Nanobody mutants against the flagellar protein FliT

The target is the flagellar protein FliT from Rhodohalobacter sp. SW132, and the binder is a nanobody.

Target sequence, which may be one domain of the protein: MNNVQKQLDELIQKSSSILNELKNESPSIERIRETLDLRELNIEKLGMIASGFRMDELNENQQQIIREQFDRFADLHEQIETALKDELIRSRETLTSATRQRKAEQKYHVLEKPDITHF

Starting binder sequence, numbered sequentially along the chain shown: QVQLQESGGGLVQAGGSLRLSCAASGSISSTYAMTWYRQAPGKQREWVATMMIFGYGAYASSVEGRFTLSRDNAKNTVYLQMNSLKPEDTAVYYCNLFLRGVEYWGQGTQVTVSS

Modelled complex:
């Protein structure tokens, strides 16, 4: 398992854990925040190792696994954003101000990190 | 369903620059990965670069330092800025997306680099 696969697998596991928590009757905002913080470390590590990633050095099976991991994570991330939006609407200002700001910052910072993406 | 359209190809002298675009129809989250491939006549299709999730780019060693990925989320478009072009970069360039278990390909755009 290469480093990119490892980080994607961990992103998928943590993202699944967040979704499971959001489906609970009374989701723990603190547990979700902690898991989001840990997930950010995986995202940062993925960015650090991206420059060494060579899709064409992988066999076809490994390439397919990586494509499926990208697809799976993107789907989970979309579901998390939907579920967090619904929870923020229900939870109002007192419970969700820090979580709402962190979610927006995480999404913005990852998409806008030019040194990692050479933008 | 998604349709991909490449543009920005053409004829350029060695050392020159081109910017390729891959525009996607429909709404695509910026978290999905998008990939550029190229194929020269008589050669196998070659991976060029992947705009990974969260915007991180991975590049083939033959293009690293010369090619740069970027994304305009408002336009559902990924760009490939190609600088310091060489005759060996001559190929048809394709963008590719794997989304919800389905693989999508554009029709390709020709890049020709003359010496």
């Amino acid at each position: 398992m290469n480093n990119v696969q490892k980080q994607l697998d961990e992103l998928i596991q943590k993202s699944s854990s967040i979704l499971n928590e959001l489906k609970n009757e009374s989701p723990s905002i603190e547990r979700i925040r902690e898991t989001l913080d840990l997930r950010e470390l995986n995202i940062e590590k993925l960015g650090m190792i991206a420059s060494g990633f060579r899709m064409d050095e992988l066999n076809e099976n490994q390439q397919q696994i990586i494509r499926e991991q990208f697809d799976r994570f993107a789907d989970l991330h979309e579901q998390i954003e939907t579920a967090l939006k619904d929870e923020l609407i229900r939870s109002r200002e007192t419970l969700t101000s820090a979580t709402r700001q962190r979610k927006a910052e995480q999404k913005y910072h990852v998409l806008e990190k030019p040194d990692i993406t050479h933008f | 369903q998604v349709q991909l359209q490449e543009s920005g190809g053409g004829l350029v002298q060695a050392g020159g620059s081109l910017r390729l675009s891959c525009a996607a129809s429909g709404s695509i989250s910026s978290t999905y990965a998008m990939t550029w491939y190229r194929q020269a006549p008589g050669k196998q299709r070659e991976w060029v670069a992947t705009m990974m999730i969260f915007g991180y780019g991975a590049y083939a060693s033959s293009v690293e330092g010369r090619f740069t990925l970027s994304r305009d989320n408002a336009k559902n478009t990924v760009y490939l800025q190609m600088n310091s072009l060489k005759p060996e970069d001559t190929a048809v360039y394709y963008c590719n997306l794997f989304l919800r278990g389905v693989e999508y390909w554009g029709q390709g755009t020709q890049v020709t680099v003359s010496s």

Every structure and every outcome described here was computed by a prediction model, and none has been tested at the bench.

The first mutant carried M51F, in CDR2 of the binder. M51 made no steady contact with the target, so the mutation exchanged a flexible side chain for an aromatic ring at a position that was not itself holding the interface. For the M51F variant, we'd expect binding to be much weaker than the starting design's, so the start remained the running best. The model could no longer place F51 reliably against FliT. The contacts do not explain why; perhaps the rigid ring fits poorly among its neighbours in the binder.

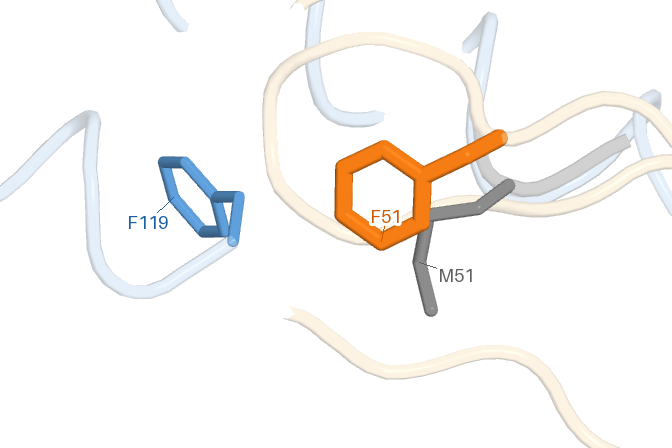
The M51F mutation in close-up, with the old side chain in gray, the new one in orange and the target residue F119 in blue. Each close-up shows one of several predicted models, with close polar atoms joined by dashes; the description keeps to bonds found in a majority of the models.

The next mutant was G57S, also in CDR2. G57 lay close to A50 and S51 of the target but made only slight contact with them. Serine is a small addition, a single hydroxymethyl group where glycine has no side chain at all. The G57S variant is thought to leave this binder far less able to bind the target, and the running best was kept. No dependable position for S57 emerged from the model. Since the change is so small, the likeliest inference is that there is little room, or little freedom in the loop, for any side chain here.

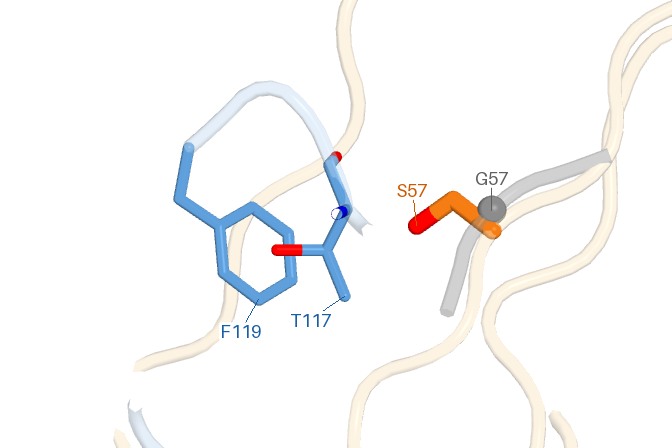
The G57S mutation, with the variant laid onto the earlier design's pose and target residues T117 and F119 drawn.

Y56T came next, again in CDR2. Y56 packed against I43, L46 and G47, a largely apolar patch on the helices of FliT. Under the Y56T variant, interaction with the target was predicted to be strongly disfavoured, so Y56 stayed. The modelled placement of T56 was too uncertain to read contacts from. Threonine is smaller than tyrosine and carries a hydroxyl on a short side chain, so it probably offers this patch too little apolar surface.

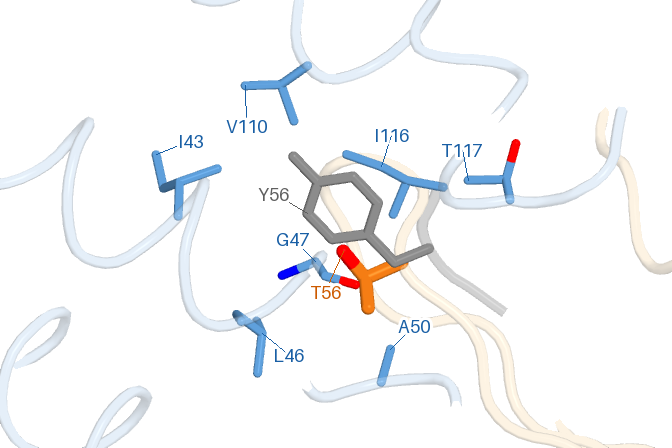
The Y56T mutation, with the variant laid onto the earlier design's pose and target residues I43, L46, G47, A50, V110, I116 and T117 drawn.

The same position was then changed to isoleucine, Y56I. The residue being replaced was still the tyrosine that packed on I43, L46 and G47. The Y56I variant's engagement with the target likely intensifies, by a clear margin, and this mutant became the running best. I56 kept the contacts with L46 and G47 but gave up the one with I43, so the gain did not come from touching more residues. A plausible reason is that a purely aliphatic side chain suits this apolar surface better than tyrosine, with its polar hydroxyl, or the small threonine.

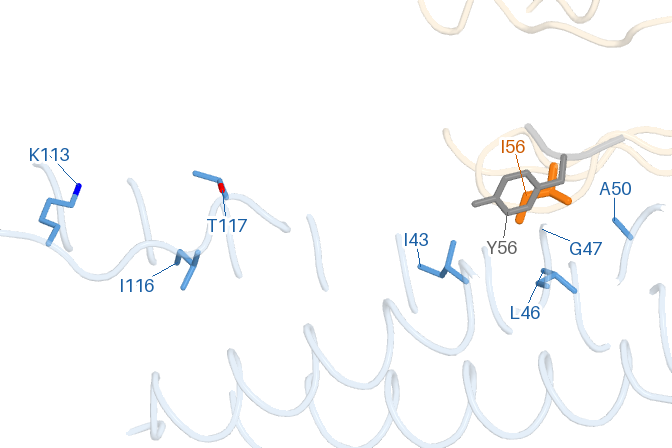
The Y56I mutation, with target residues I43, L46, G47, A50, K113, I116 and T117 drawn.

With I56 in place, the next mutant was M52W. M52, in CDR2, packed on L46, F53 and F70 of the target, so the mutation put a large aromatic side chain where a slim, flexible one had been sitting among apolar residues. Once the M52W variant is considered, binding of the binder to the target is expected to decrease sharply relative to the running best, and M52 was retained. The model gave W52 no trustworthy position. In this version of the binder, the much bulkier tryptophan may simply have been hard to accommodate.

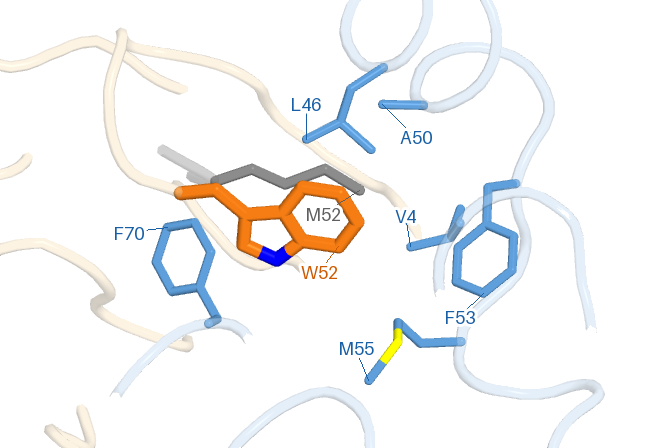
The M52W mutation, made in the binder carrying I56, with target residues V4, L46, A50, F53, M55 and F70 drawn.

F54L tested another CDR2 residue. F54 packed on I43, F73, H77 and F119, bringing an aromatic ring to a site that is itself rich in aromatic residues. For the F54L variant, we'd expect binding to be much weaker than the running best's, and the phenylalanine was kept. L54 still reached I43 and F73 but lost H77 and F119, while the neighbouring I53 picked up F70. Leucine is hydrophobic too, so the loss probably reflects the missing aromatic ring and the surface it covered.

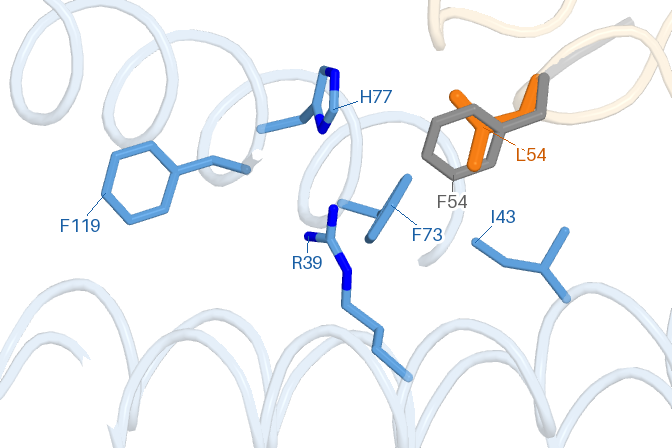
The F54L mutation, with target residues R39, I43, F73, H77 and F119 drawn.

Attention moved to CDR3 with R100K. In the running best, the backbone of R100 hydrogen-bonded to D71, and its side chain pointed into a neighbourhood that includes the acidic residues D75 and E78. The R100K variant is thought to leave this binder about as able to bind the target, so the running best was not replaced. K100 kept the backbone hydrogen bond to D71 and formed a salt bridge with D75. Lysine carries the same positive charge as arginine, which probably explains why the exchange was tolerated.

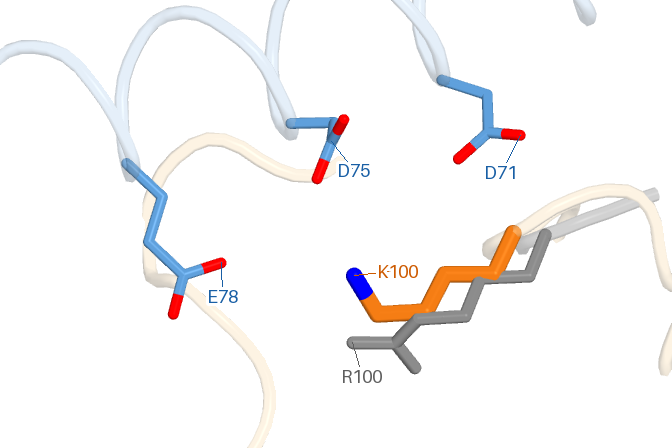
The R100K mutation, with target residues D71, D75 and E78 drawn.

A58W returned to CDR2. A58 packed only on F53, and tryptophan is the largest side chain that could have taken its place. Under the A58W variant, interaction with the target was predicted to be heavily disfavoured, and the alanine remained. This happened although W58 touched more of the target than A58 had: V4, L46, A50, F53 and F70. Meanwhile M52 lost its contact with F53, and I53 lost L46. The big side chain may have crowded out its neighbours, so that its own new contacts were no net benefit.

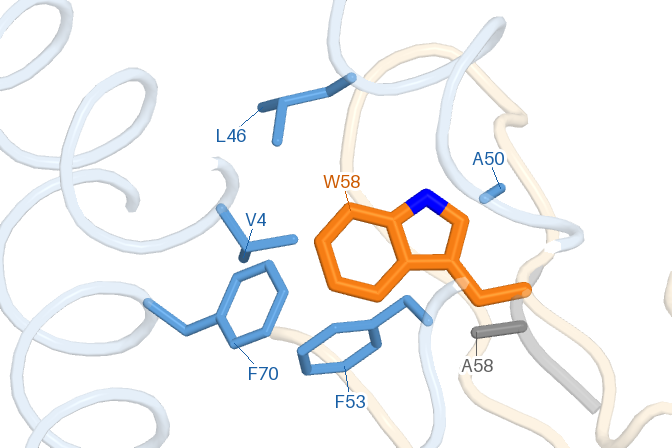
The A58W mutation, with target residues V4, L46, A50, F53 and F70 drawn.

G57V put a branched, hydrophobic side chain at the glycine position, which by now had only a slight contact with A50. The G57V variant's engagement with the target likely fades, and by a large amount, so G57 was retained. V57 itself still just grazed A50. The changes were around it: T31 gained a hydrogen bond to E78 and I53 gained packing on H77, while A33 lost F70 and M52 lost both L46 and F53. As with serine, the inference is that a side chain at 57 disturbs the loop.

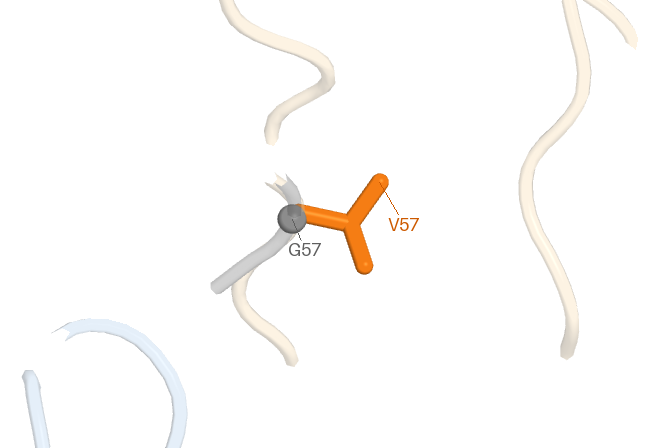
The G57V mutation, where no target residue is close enough to be drawn.

The next mutant combined two neighbouring CDR3 mutations, R100V+G101Y. The backbones of both R100 and G101 hydrogen-bonded to D71. Valine removes the positive charge at 100, and tyrosine adds a large side chain at 101. Once the R100V+G101Y variant is considered, binding of the binder to the target is expected to fall far below the running best, which was therefore left alone. Neither new residue could be placed with any assurance. Loss of positive charge near acidic residues is one possible cause, but the two mutations were never separated here.

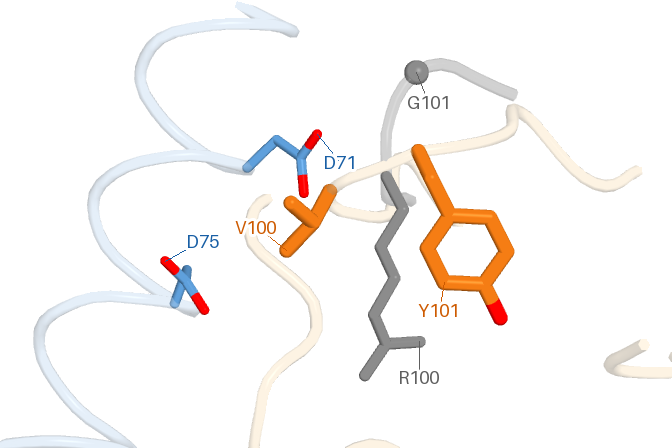
The R100V+G101Y mutations, with the variant laid onto the earlier design's pose and target residues D71 and D75 drawn.

S29K+A58D paired a CDR1 mutation with one in CDR2. S29 came only lightly near E78, and A58 packed on F53. For the S29K+A58D variant, we'd expect binding to be much weaker than the running best's, and both original residues stayed. The model settled on no reliable placement for K29 or D58. A negative charge beside the aromatic F53 is a reasonable suspect, whereas a lysine near E78 should not clash on charge, but the pair cannot show which mutation did the harm.

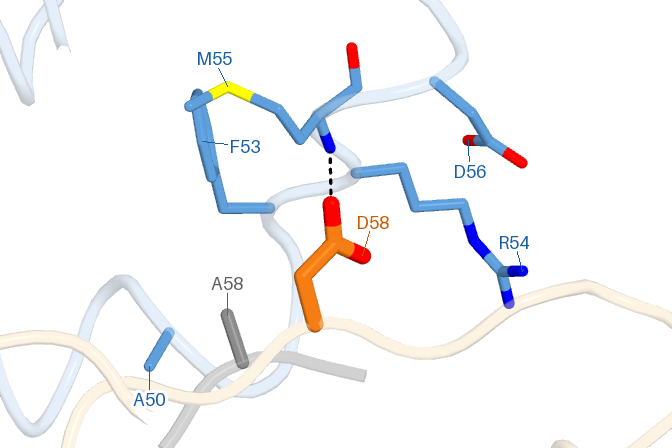
The A58D mutation from the S29K+A58D mutant, with target residues A50, F53, R54, M55 and D56 drawn.

Another pair followed, A33V+R100Q. A33, in CDR1, packed on F70, and the backbone of R100 hydrogen-bonded to D71. The A33V+R100Q variant is thought to leave this binder far less able to bind the target, so neither mutation was carried forward. Both altered residues held their original contacts. T31 gained a side-chain hydrogen bond to the backbone of A74, and I53 gained packing on A74, but M52 lost L46 and F53, and I53 lost L46. Glutamine lacks arginine's charge, which may have contributed, though the valine could equally be responsible.

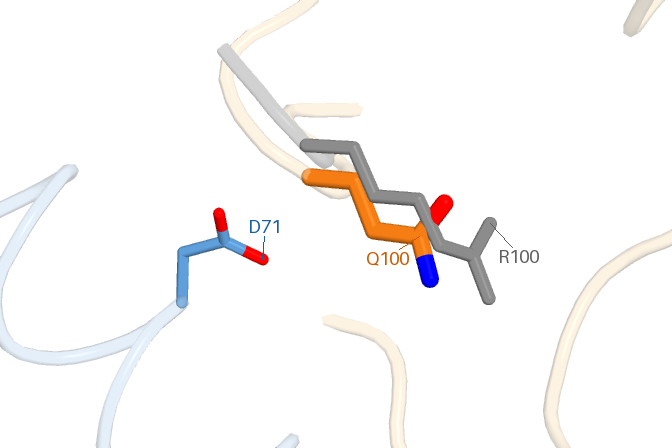
The R100Q mutation from the A33V+R100Q mutant, with target residue D71 drawn.

T31R changed CDR1 alone. T31 packed on H77, and arginine brings a much longer, positively charged side chain to that spot. Under the T31R variant, interaction with the target was predicted to be essentially unaffected, and the running best stood. R31 packed on F73 as well as H77, and its side chain hydrogen-bonded to the backbone of F119. The contacts do not explain why these additions brought no predicted gain; the position seems simply to tolerate the larger residue.

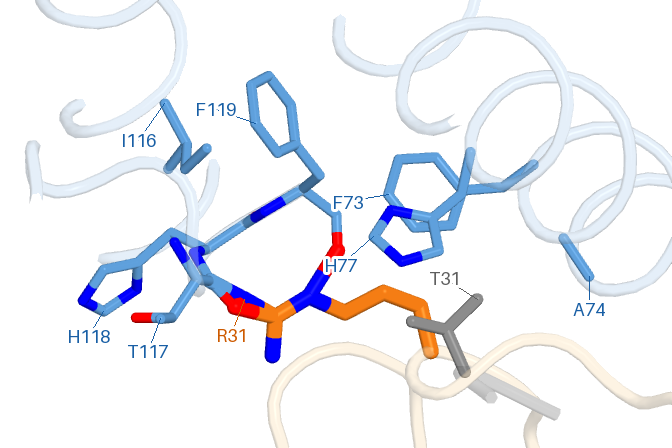
The T31R mutation, with target residues F73, A74, H77, I116, T117, H118 and F119 drawn.

F98Q replaced a CDR3 aromatic with a polar side chain. F98 packed on R67, E68 and D71. The F98Q variant's engagement with the target likely fades substantially, so F98 was kept. Q98 still packed on R67 and D71 but lost E68. Elsewhere Y37 gained a hydrogen bond to R67, and A58 lost its packing on F53. Although the target residues here are charged, glutamine's polarity did not make up for phenylalanine's broad ring, which is probably what this spot relies on.

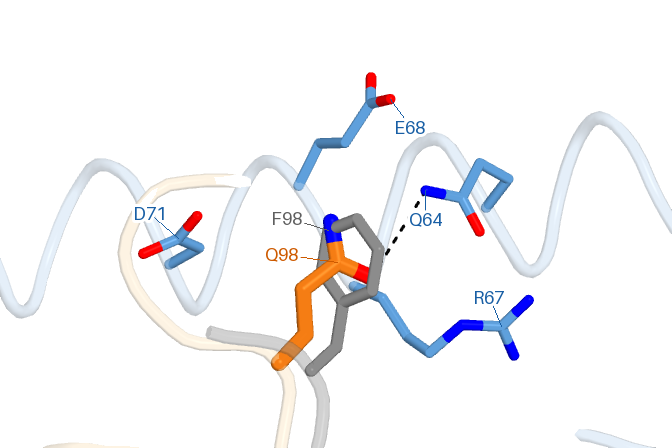
The F98Q mutation, with target residues Q64, R67, E68 and D71 drawn.

G57H tried a larger, aromatic and partly polar residue at the CDR2 glycine, which still only skimmed A50. Once the G57H variant is considered, binding of the binder to the target is expected to decrease strongly relative to the running best, and the glycine stayed. H57 touched A50 no more firmly than glycine had. T31 gained a hydrogen bond to E78, Y32 gained packing on E78 and I53 on H77, but A33 lost F70 and M52 lost L46 and F53. Serine, valine and histidine differ widely in chemistry, so the shared problem is probably the presence of a side chain.

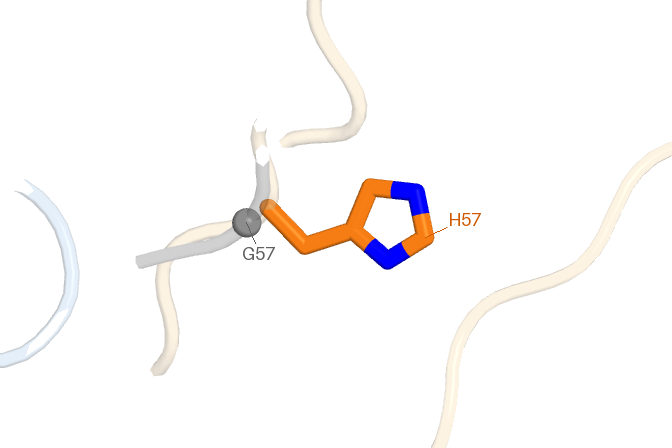
The G57H mutation, where no target residue is close enough to be drawn.

Y59D affected the end of CDR2. The backbone of Y59 hydrogen-bonded to R54 of the target. For the Y59D variant, we'd expect binding to be much weaker than the running best's, so the tyrosine was retained. D59 had no position the model could support. A negative charge near R54 might have been thought helpful, so charge does not account for the result. Losing the large aromatic side chain may matter, but the recorded contacts do not show how.

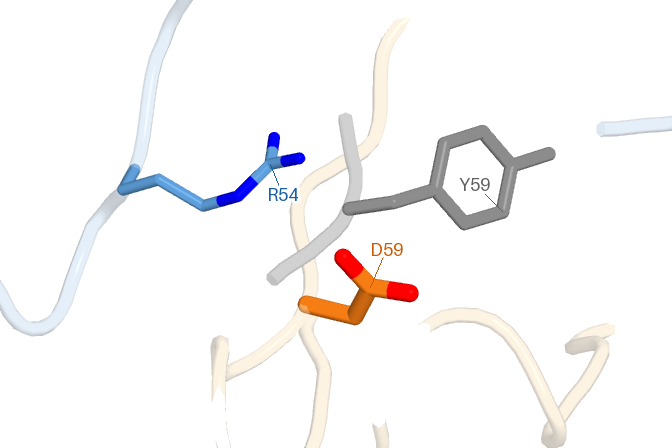
The Y59D mutation, with target residue R54 drawn.

T31N+L99F joined a CDR1 mutation to one in CDR3. T31 packed on H77, and L99 only brushed D71. Asparagine is a modest polar replacement for threonine, while phenylalanine trades an aliphatic side chain for an aromatic one. The T31N+L99F variant is thought to leave this binder better able to bind the target, by a clear margin, and both mutations entered the running best. Yet N31 still packed on H77 and F99 still only brushed D71. The contacts therefore do not explain the gain, and it cannot be assigned to either mutation.

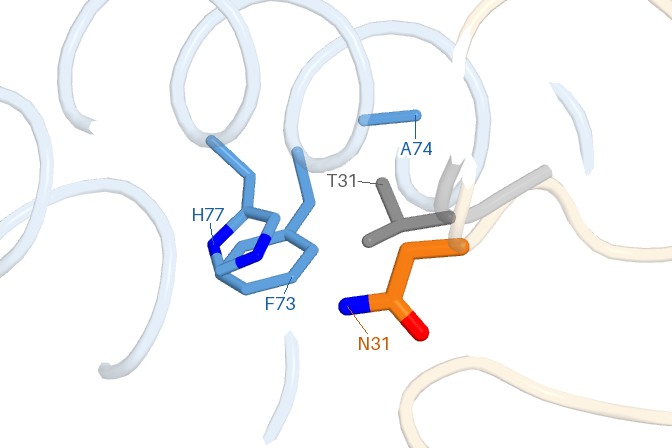
The T31N mutation from the T31N+L99F mutant, with target residues F73, A74 and H77 drawn.

M52W was then made again, now in the binder carrying N31, I56 and F99. M52 packed on L46, F53 and F70, just as it had before. Under the M52W variant, interaction with the target was predicted to be clearly favoured this time, and the mutant became the running best. W52 packed on F53, M55 and F70. Y32 gained E78, and I53 gained A74 and H77, while N31 lost H77, A33 lost F70 and I53 lost L46. An aromatic side chain suits the F53 and F70 surroundings, but only the changes at 31 and 99 separate this background from the one where W52 failed, and which of them matters is unknown.

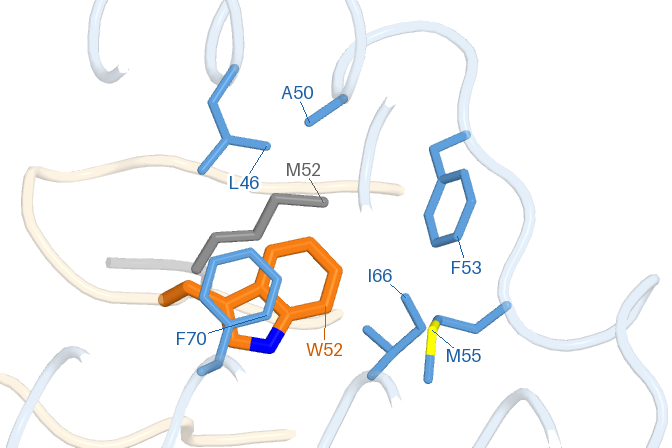
The M52W mutation, made in the binder carrying N31, I56 and F99, with target residues L46, A50, F53, M55, I66 and F70 drawn.

That mutant is the overall best, predicted to bind far better than the starting design. It differs from the start by T31N, M52W, Y56I and L99F.

Final binder sequence: QVQLQESGGGLVQAGGSLRLSCAASGSISSNYAMTWYRQAPGKQREWVATMWIFGIGAYASSVEGRFTLSRDNAKNTVYLQMNSLKPEDTAVYYCNLFFRGVEYWGQGTQVTVSS

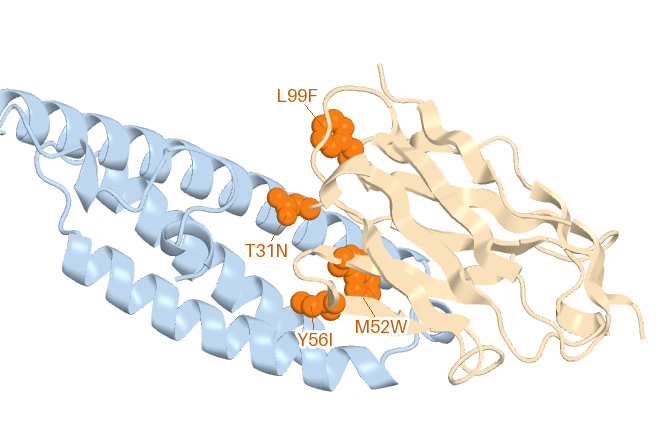
The whole final complex, with the target in pale blue, the binder in pale orange and the side chains that differ from the start shown as orange spheres.

Taken together, the predictions favor a binder that meets the apolar and aromatic surface of FliT with well-fitted hydrophobic side chains from CDR2. Position 56 wants an aliphatic residue against L46 and G47: isoleucine did better than tyrosine, and threonine did far worse. Position 54 wants phenylalanine, not leucine, for I43, F73 and H77. Position 52 accepts methionine, or tryptophan in the right background, against F53 and F70. The predictions also favor leaving G57 bare, since all three side chains tried there were costly, and keeping M51 and Y59. A58 is best left small: tryptophan was harmful alone, and aspartate failed in a pair.

In CDR3, F98 should stay aromatic against R67, E68 and D71. Position 100 appears to want a positive charge facing D75 and E78. Lysine matched arginine, while the uncharged valine and glutamine failed, though only alongside other mutations. Position 31 is more forgiving, since arginine was neutral and asparagine was part of a favourable pair. More contacts did not reliably mean a better predicted binder, and a mutation that fails in one background may be worth retrying in another.